# Designing a minibinder against a TerB family protein

The binder covers a surface formed by two helices and an adjoining loop, where hydrophobic side chains lie among polar and charged ones. The target is a TerB family tellurite resistance protein from a Vulcanimicrobiota bacterium.

Target sequence: MNGLVQALFQMVWSDNIVSPEEVSALTVVLRKMGYSLPEVICLLDENLSEPPEEAPPLMLDHLFETREEQKQALEALMTICFSTGSIGPEQIGYIEGLVVRMGLTAEELEQLRQNAMKAGQSC

Starting binder, 66 residues: SANLSSDERAARAAQIFLRLRRELRRAEREGDTARAYRLIERAKRQLRDDGNDEELIRFVVRVARR

Backbone model:
């Protein structure tokens, strides 16, 4: 499974609830990554039909070779968070931990936040 | 009824799929064949109203029933 796809599903399950808003955001993100709608449906079936027993830790710096790829992955994750309209403390903590580990500048973080808010609002 | 963008239609199809998958599993556990039929027909109608073709609709139902 693609590492970003794995990360997206892990984050969606982080609060043990999968909302319609999260499904919409996942679909938009997966289609932007190049998956067809039938492929998205199969991914949803495989990953969201039952809750996982234990979520493994997500390591973005381990999954991507470049800083720009890591920033794009973080933007996708943030897009899902903003599209729900309600971000829980577990998701906030997860995102904040990634920001620290990546060493983002304040300017980089603000740009990613703005992009993710716009993308999440269109969901 | 409304003209949907490709992204909006895809997102709605994914929501319809997951809801159907969950509700069908419940109906089948309970042996409620009449509810299973109604759930499938409602999902098909919703997908058609959003402008999805019959090939996609058949695919969604097939996966939801697995």
């Amino acid at each position: 499974m693609n590492g970003l796809v794995q990360a997206l599903f892990q984050m969606v399950w982080s609060d043990n609830i999968v909302s319609p808003e999260e499904v919409s955001a996942l679909t938009v993100v997966l289609r932007k990554m190049g998956y067809s709608l039938p492929e998205v449906i199969c991914l949803l079936d495989e990953n969201l039909s039952e809750p996982p027993e234990e979520a493994p830790p997500l390591m973005l710096d381990h999954l991507f070779e470049t800083r720009e790829e890591q920033k794009q992955a973080l933007e996708a994750l943030m897009t899902i968070c903003f599209s729900t309209g309600s971000i829980g403390p577990e998701q906030i903590g997860y995102i904040e931990g990634l920001v620290v580990r990546m060493g983002l500048t304040a300017e980089e973080l603000e740009q990613l936040r703005q992009n993710a808010m716009k993308a999440g609002q269109s969901c | 009824s409304a003209n949907l963008s490709s992204d909006e239609r895809a997102a709605r199809a994914a929501q319809i799929f997951l809801r159907l998958r969950r509700e069908l599993r419940r109906a089948e556990r309970e042996g409620d064949t009449a509810r299973a039929y109604r759930l499938i027909e409602r999902a098909k109608r919703q997908l058609r109203d959003d402008g999805n073709d019959e090939e996609l609709i058949r695919f969604v139902v097939r996966v939801a029933r697995r």

One target helix presents P20, V23, S24, T27, V28 and R31. The other presents L37, P38, I41, C42, L44 and D45, followed by L48 and S49 in the loop. The binder meets them with its helices 1 and 3.

Every structure here is modeled, and every binding call is a prediction from that model, not a measurement. Each step makes one or more swaps in the running best, initially the starting binder.

## 1. Q15H

Binder Q15, on helix 1, rests against target P20 and V23 and hydrogen bonds to S24 and the P20 backbone. Judged against the running best, Q15H confers improved predicted binding and is carried forward.

Histidine makes the same contacts, so these alone do not explain the gain. The ring may subtly reseat the binder: its D7, L18 and L56 now touch target V28, V23 and P38, respectively, while its F17 leaves target L44.

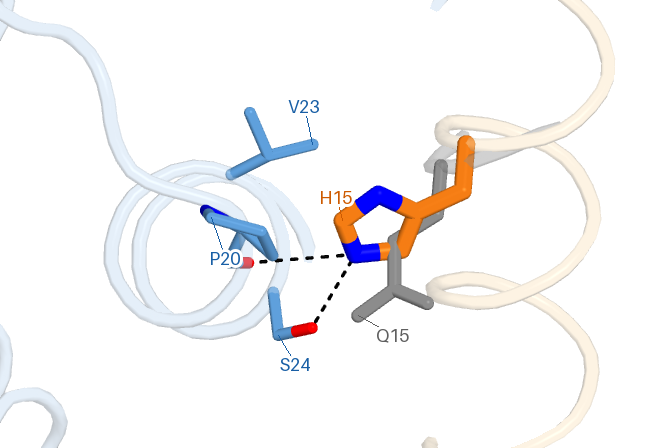
Q15H beside target P20, V23 and S24, with the old side chain gray, the new one orange and target residues blue. The close-ups each come from a single predicted structure, whose polar contacts are dashed; the text goes by what most predictions agree on, which may be fewer bonds.

## 2. A10Y/H15S

On helix 1, A10 touches target R31 and L37, and H15 engages target P20, V23 and S24. Predicted engagement of the target by the A10Y/H15S variant wanes sharply.

Tyrosine adds contacts with target T27 and S36 and a hydrogen bond to the L37 backbone, but serine only grazes P20 and V23 and makes no bond to S24. The losses at position 15 may dominate, although the swaps are not separated.

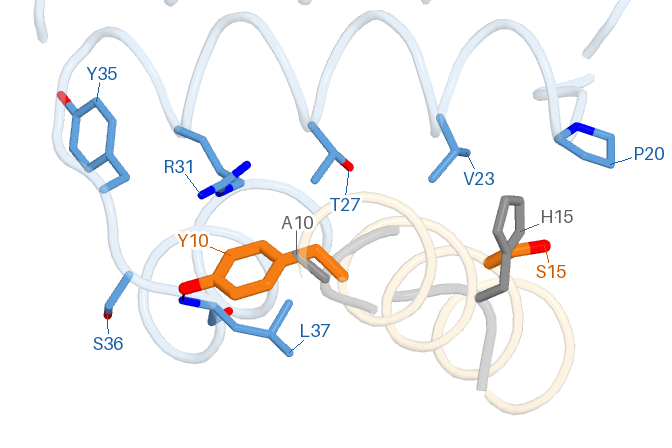
A10Y/H15S with target P20, V23, T27, R31, S36 and L37.

## 3. F17M/L18K

Further along helix 1, F17 lies against target I41 and D45, and L18 against target V23. The predicted call on F17M/L18K is that it greatly reduces binding.

The variant cannot be placed reliably on the target, so its contacts are unknown. Removing an aromatic ring while bringing a charge to a hydrophobic surface plausibly disrupts the packing.

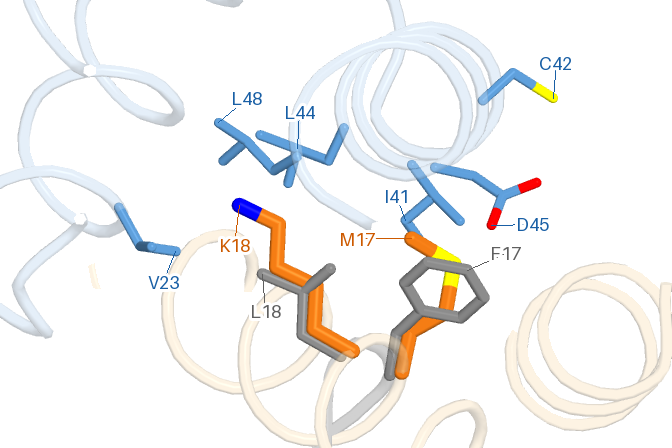
F17M/L18K laid onto the earlier design's pose, near target V23, I41, L44, D45 and L48.

## 4. S6Y/H15T

S6, early in helix 1, hydrogen bonds to target R31, while H15 meets target P20, V23 and S24. Predicted affinity for S6Y/H15T declines from the running best.

Tyrosine leans on R31 without the hydrogen bond. Threonine still bonds to S24 but gives up P20 and V23, and binder L18 also loses V23. Thinner packing here is a likely cause, though either swap could contribute.

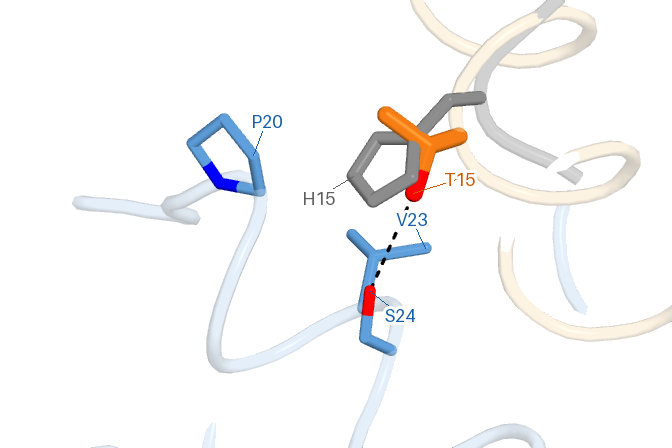
H15T with target P20, V23 and S24.

## 5. A10R

The methyl group of binder A10 sits against target R31 and L37. Relative to the running best, A10R confers diminished binding in the model.

Arginine keeps both contacts but puts a positive charge beside R31, which loses its hydrogen bond to binder S6 and its salt bridge to binder D7. Repulsion between the arginines is the likely problem.

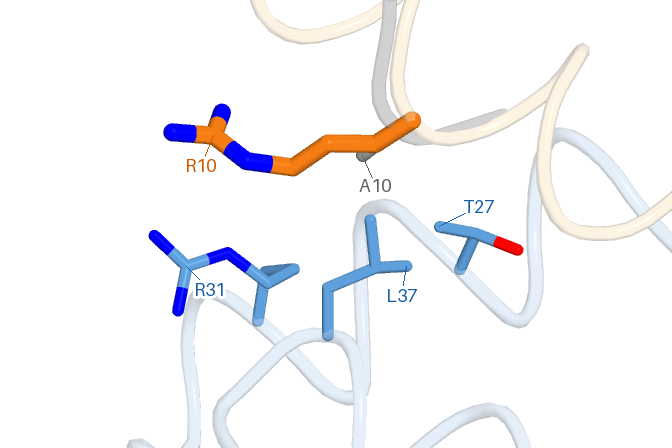
A10R with target T27, R31 and L37.

## 6. S6D/D7E

Binder S6 hydrogen bonds to target R31, and its neighbor D7 forms a salt bridge with R31 and touches V28. Modeled engagement by the S6D/D7E variant persists essentially unchanged, and the swaps are not kept.

D6 finds no stable partner, and E7 only brushes target V28 and K32. The direct bonds to R31 may be dispensable, or extra negative charge near this basic patch may offset their loss.

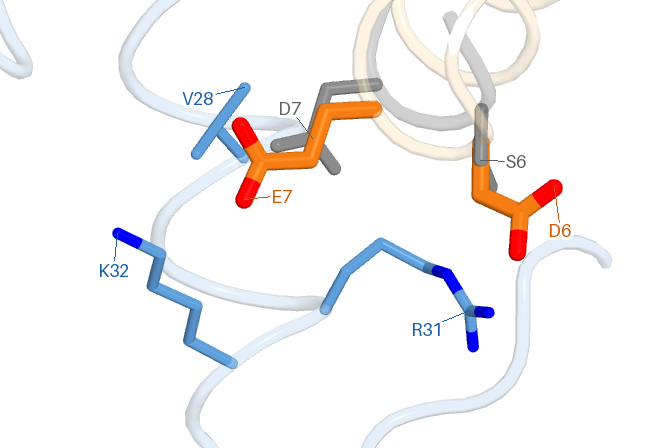
S6D/D7E with target V28, R31 and K32.

## 7. D7L/L18I

Binder D7 pairs with target R31 and touches V28, while binder L18 contacts target V23. For D7L/L18I, the predicted call is reduced binding.

L7 lies against R31, which loses both the salt bridge and its bond to binder S6. I18 keeps V23 and adds target L48, and binder R21 bonds to target S49. Removing the negative charge near R31 may outweigh these gains, but isoleucine could share the blame.

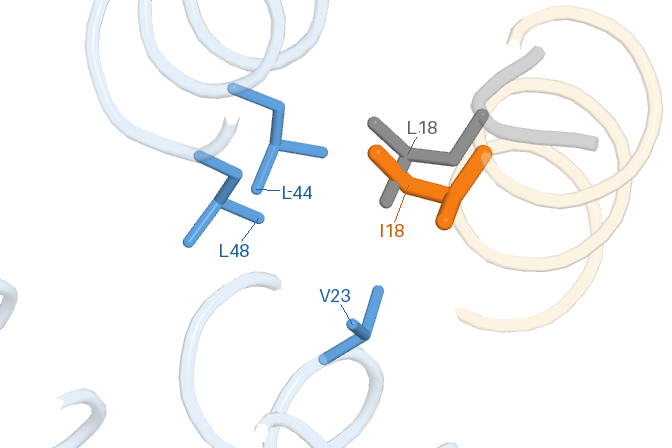
L18I with target V23, L44 and L48.

## 8. A11I/F59H

A11, on helix 1, touches target S24, and F59, on helix 3, covers target P38, I41 and C42. Computed affinity for A11I/F59H improves over the running best, so both swaps join Q15H.

Isoleucine spreads across target S24, T27 and V28. Histidine gives up C42, keeps P38 and I41, and hydrogen bonds to the P38 backbone. Binder R21 also gains bonds to target S49 and the D45 backbone. Fuller packing and new hydrogen bonds could both help, and neither swap can be credited alone.

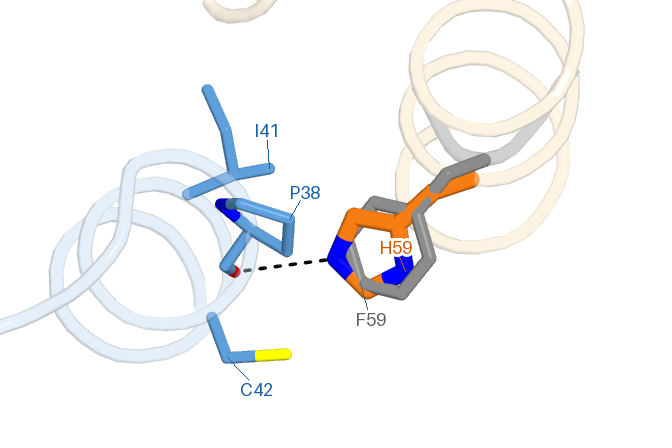
F59H with target P38, I41 and C42.

## 9. H15L

In the running best, H15 now rests on target P20 and V23 and hydrogen bonds only to S24. Judged against that design, H15L confers weaker predicted binding.

Leucine preserves the packing, but its hydrocarbon side chain cannot bond to S24, and binder A14 slips off target T27. Hydrophobic contact alone appears insufficient at position 15.

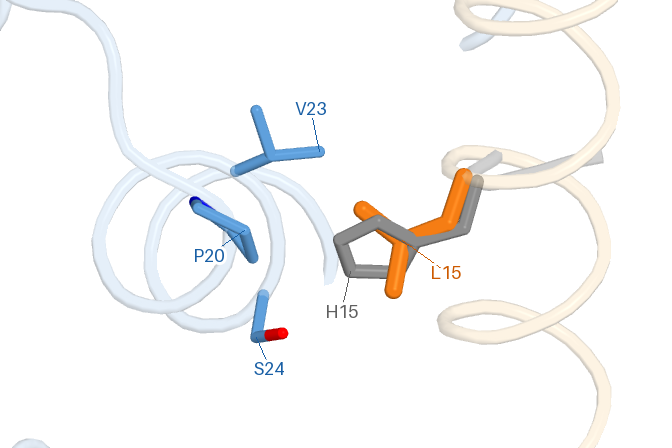
H15L with target P20, V23 and S24.

## 10. A10F

Binder A10 still touches target R31 and L37. Predicted engagement by the A10F variant stays about level, so alanine remains.

The ring reaches further, to target T27, S36 and V40, but binder I11 loses T27 and binder S6 loses its hydrogen bond to R31. Gains and losses may cancel. This tolerance of a ring hints that H15S was the costlier swap in step 2.

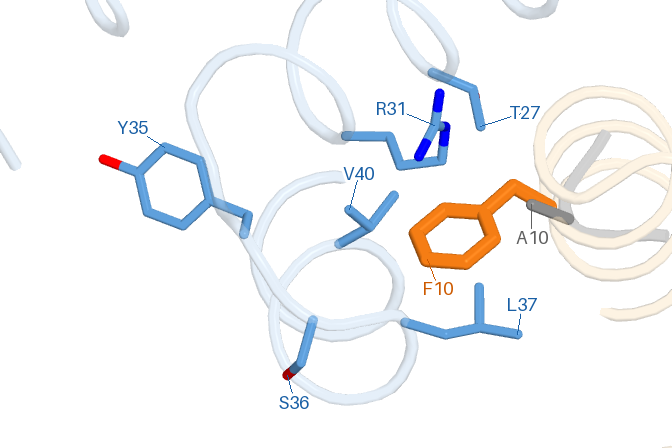
A10F with target T27, R31, S36, L37 and V40.

## 11. I11S/A13E

On helix 1, I11 spans target S24, T27 and V28, while A13 only skims target L37 and I41. The prediction for I11S/A13E is a large reduction in binding.

Serine touches S24 and bonds to its backbone but abandons T27 and V28, and glutamate lies against the hydrophobic L37. Target R31 loses binder S6, D7 and A10. Lost packing and a poorly placed charge may together unsettle this end of the helix.

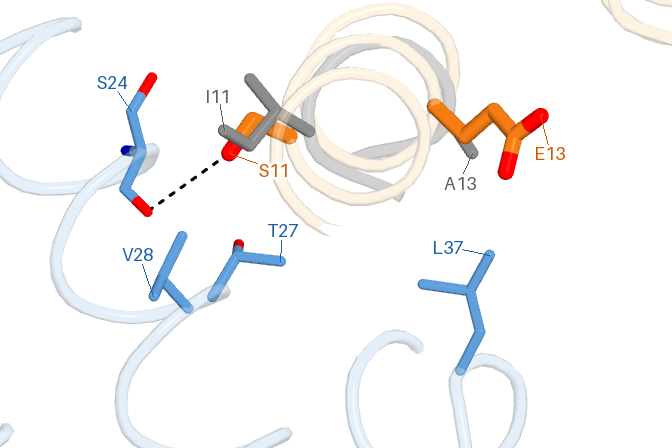
I11S/A13E with target S24, T27, V28 and L37.

## 12. A14S/V60I

A14, on helix 1, contacts target T27, and V60, on helix 3, contacts target I41. Expected affinity for A14S/V60I shows no real departure from the running best, and neither swap is kept.

Both contacts survive, and serine adds a hydrogen bond to T27. That bond may only repay the cost of stripping water from the hydroxyl.

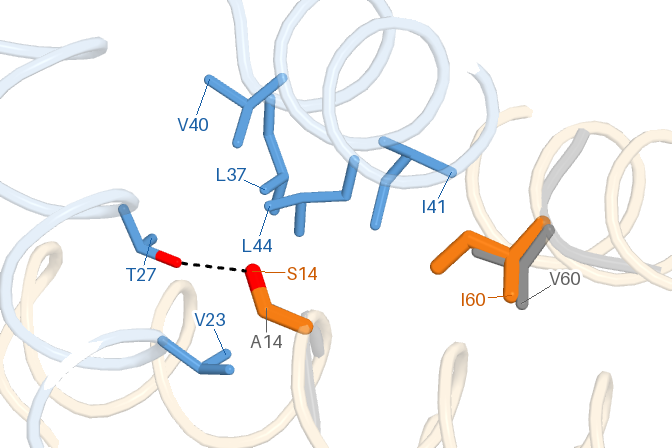
A14S/V60I with target V23, T27, L37 and I41.

## 13. H15F/L56M

Binder H15 engages target P20, V23 and S24, while L56, on helix 3, touches target L37 and P38. Compared with the running best, H15F/L56M confers diminished predicted binding.

Methionine adds target I41. Phenylalanine keeps P20 and V23 without the S24 bond, and binder A14 loses target T27. The resemblance to H15L suggests that a nonpolar ring cannot replace histidine, though L56M is not tested alone.

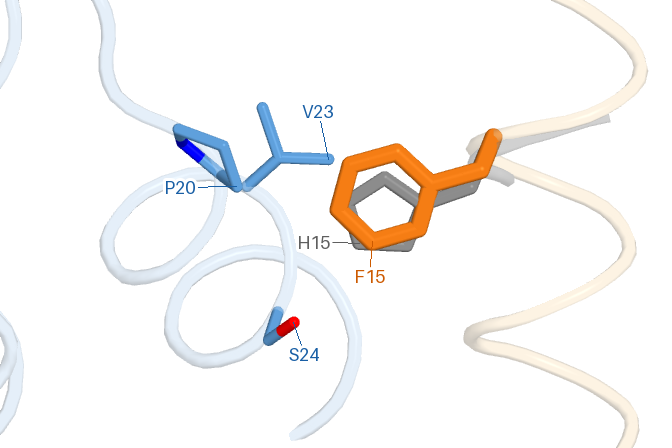
H15F with target P20, V23 and S24.

## 14. S6P/E28Q

Binder S6 hydrogen bonds to target R31, whereas E28, at the far end of helix 1, has no lasting target contact. Computed engagement by the S6P/E28Q variant is about unchanged, and the running best stands.

Proline scarcely reaches R31, Q28 finds no steady partner, and binder D7 regains target V28. The serine's hydrogen bond seems to contribute little.

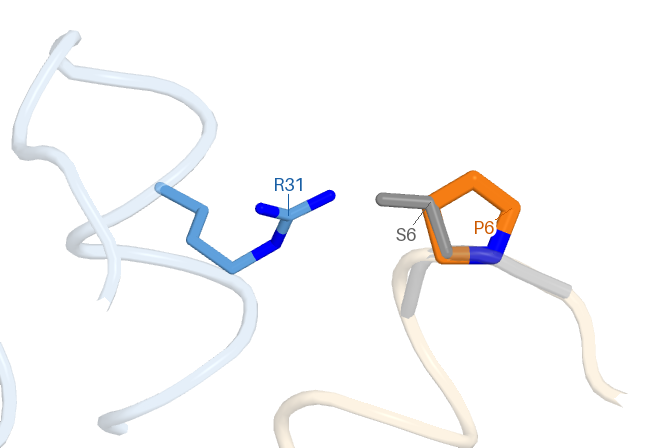
S6P with target R31.

## 15. H15Q

This swap restores the starting residue where binder H15 touches target P20 and V23 and bonds to S24. The predicted call on H15Q is reduced binding.

Glutamine keeps the S24 bond but now loses P20 and V23, and binder R21 no longer packs against target D45. The result agrees with step 1: perhaps the rigid ring holds its place better than a flexible amide side chain.

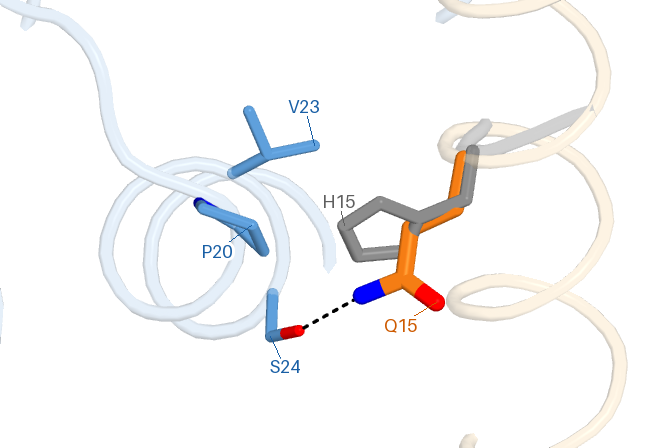
H15Q with target P20, V23 and S24.

## 16. A14K

Binder A14 faces target T27 from the middle of helix 1. Predicted affinity for A14K declines steeply from the running best.

No dependable bound arrangement emerges, so there are no new contacts to read. A long, charged lysine probably cannot fit where the helices approach closely, whereas the small serine of step 12 can.

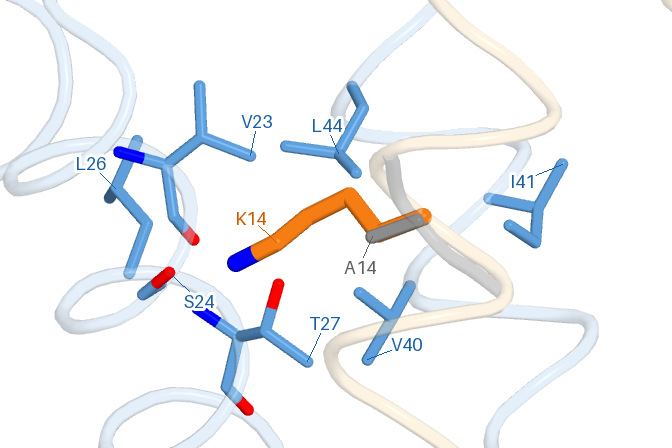
A14K laid onto the earlier design's pose, near target V23, L26, T27, V40 and L44.

## 17. F17E/R25K

On helix 1, F17 rests on target I41 and D45, and R25 forms a salt bridge with that same aspartate. Judged against the running best, F17E/R25K confers weaker modeled binding.

Glutamate keeps both contacts but brings like charge to D45, and K25 has no steady partner. Binder R21 loses its bond to the D45 backbone and binder A14 loses target T27, although binder R66 gains a salt bridge to target E46. Poorer charge matching around D45 is the likely cost, and both swaps may contribute.

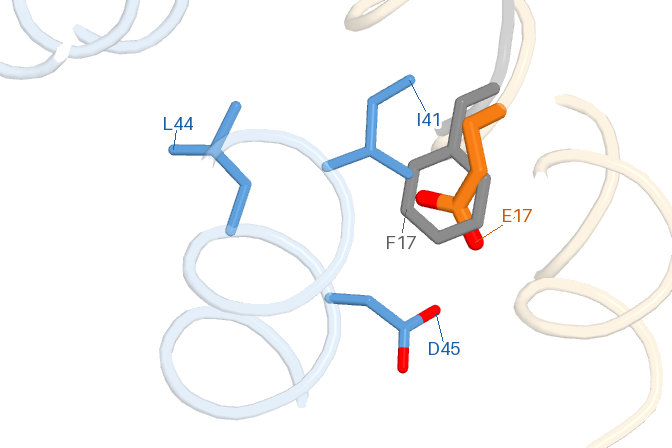
F17E with target I41, L44 and D45.

## What this target wants from a binder

The overall best design is Q15H/A11I/F59H, predicted to bind far better than the start and modeled with a confident interface.

Final sequence: SANLSSDERAIRAAHIFLRLRRELRRAEREGDTARAYRLIERAKRQLRDDGNDEELIRHVVRVARR

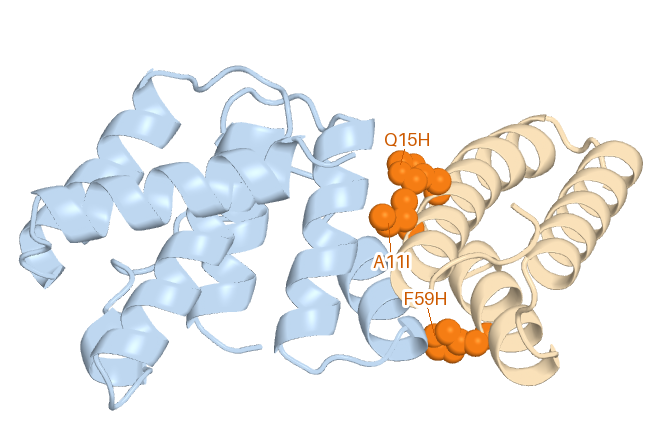
The whole final complex, with the target pale blue, the binder pale orange and side chains that differ from the start as orange spheres.

Along binder helix 1, the predictions favor a branched hydrophobic residue at position 11, covering target S24, T27 and V28, and a small residue at 14, against T27. At 15 they favor histidine, which both packs against target P20 and V23 and bonds to S24. Paired swaps also support keeping F17 against target I41 and L18 against target V23.

On helix 3, the favored design covers target L37, P38 and I41 with hydrophobic L56, V60 and V63, while H59 bonds to the P38 backbone. The predicted benefit of H59 is seen only together with I11.

The predictions also favor complementary charge at both ends of the site: an acidic residue at binder position 7 near target R31, and binder R21, R25 and R66 around target D45. They disfavor like charges beside R31 or D45, a long charged residue at 14, and purely nonpolar or short side chains at 15. Extra bulk at 10 brings more contact but no predicted gain.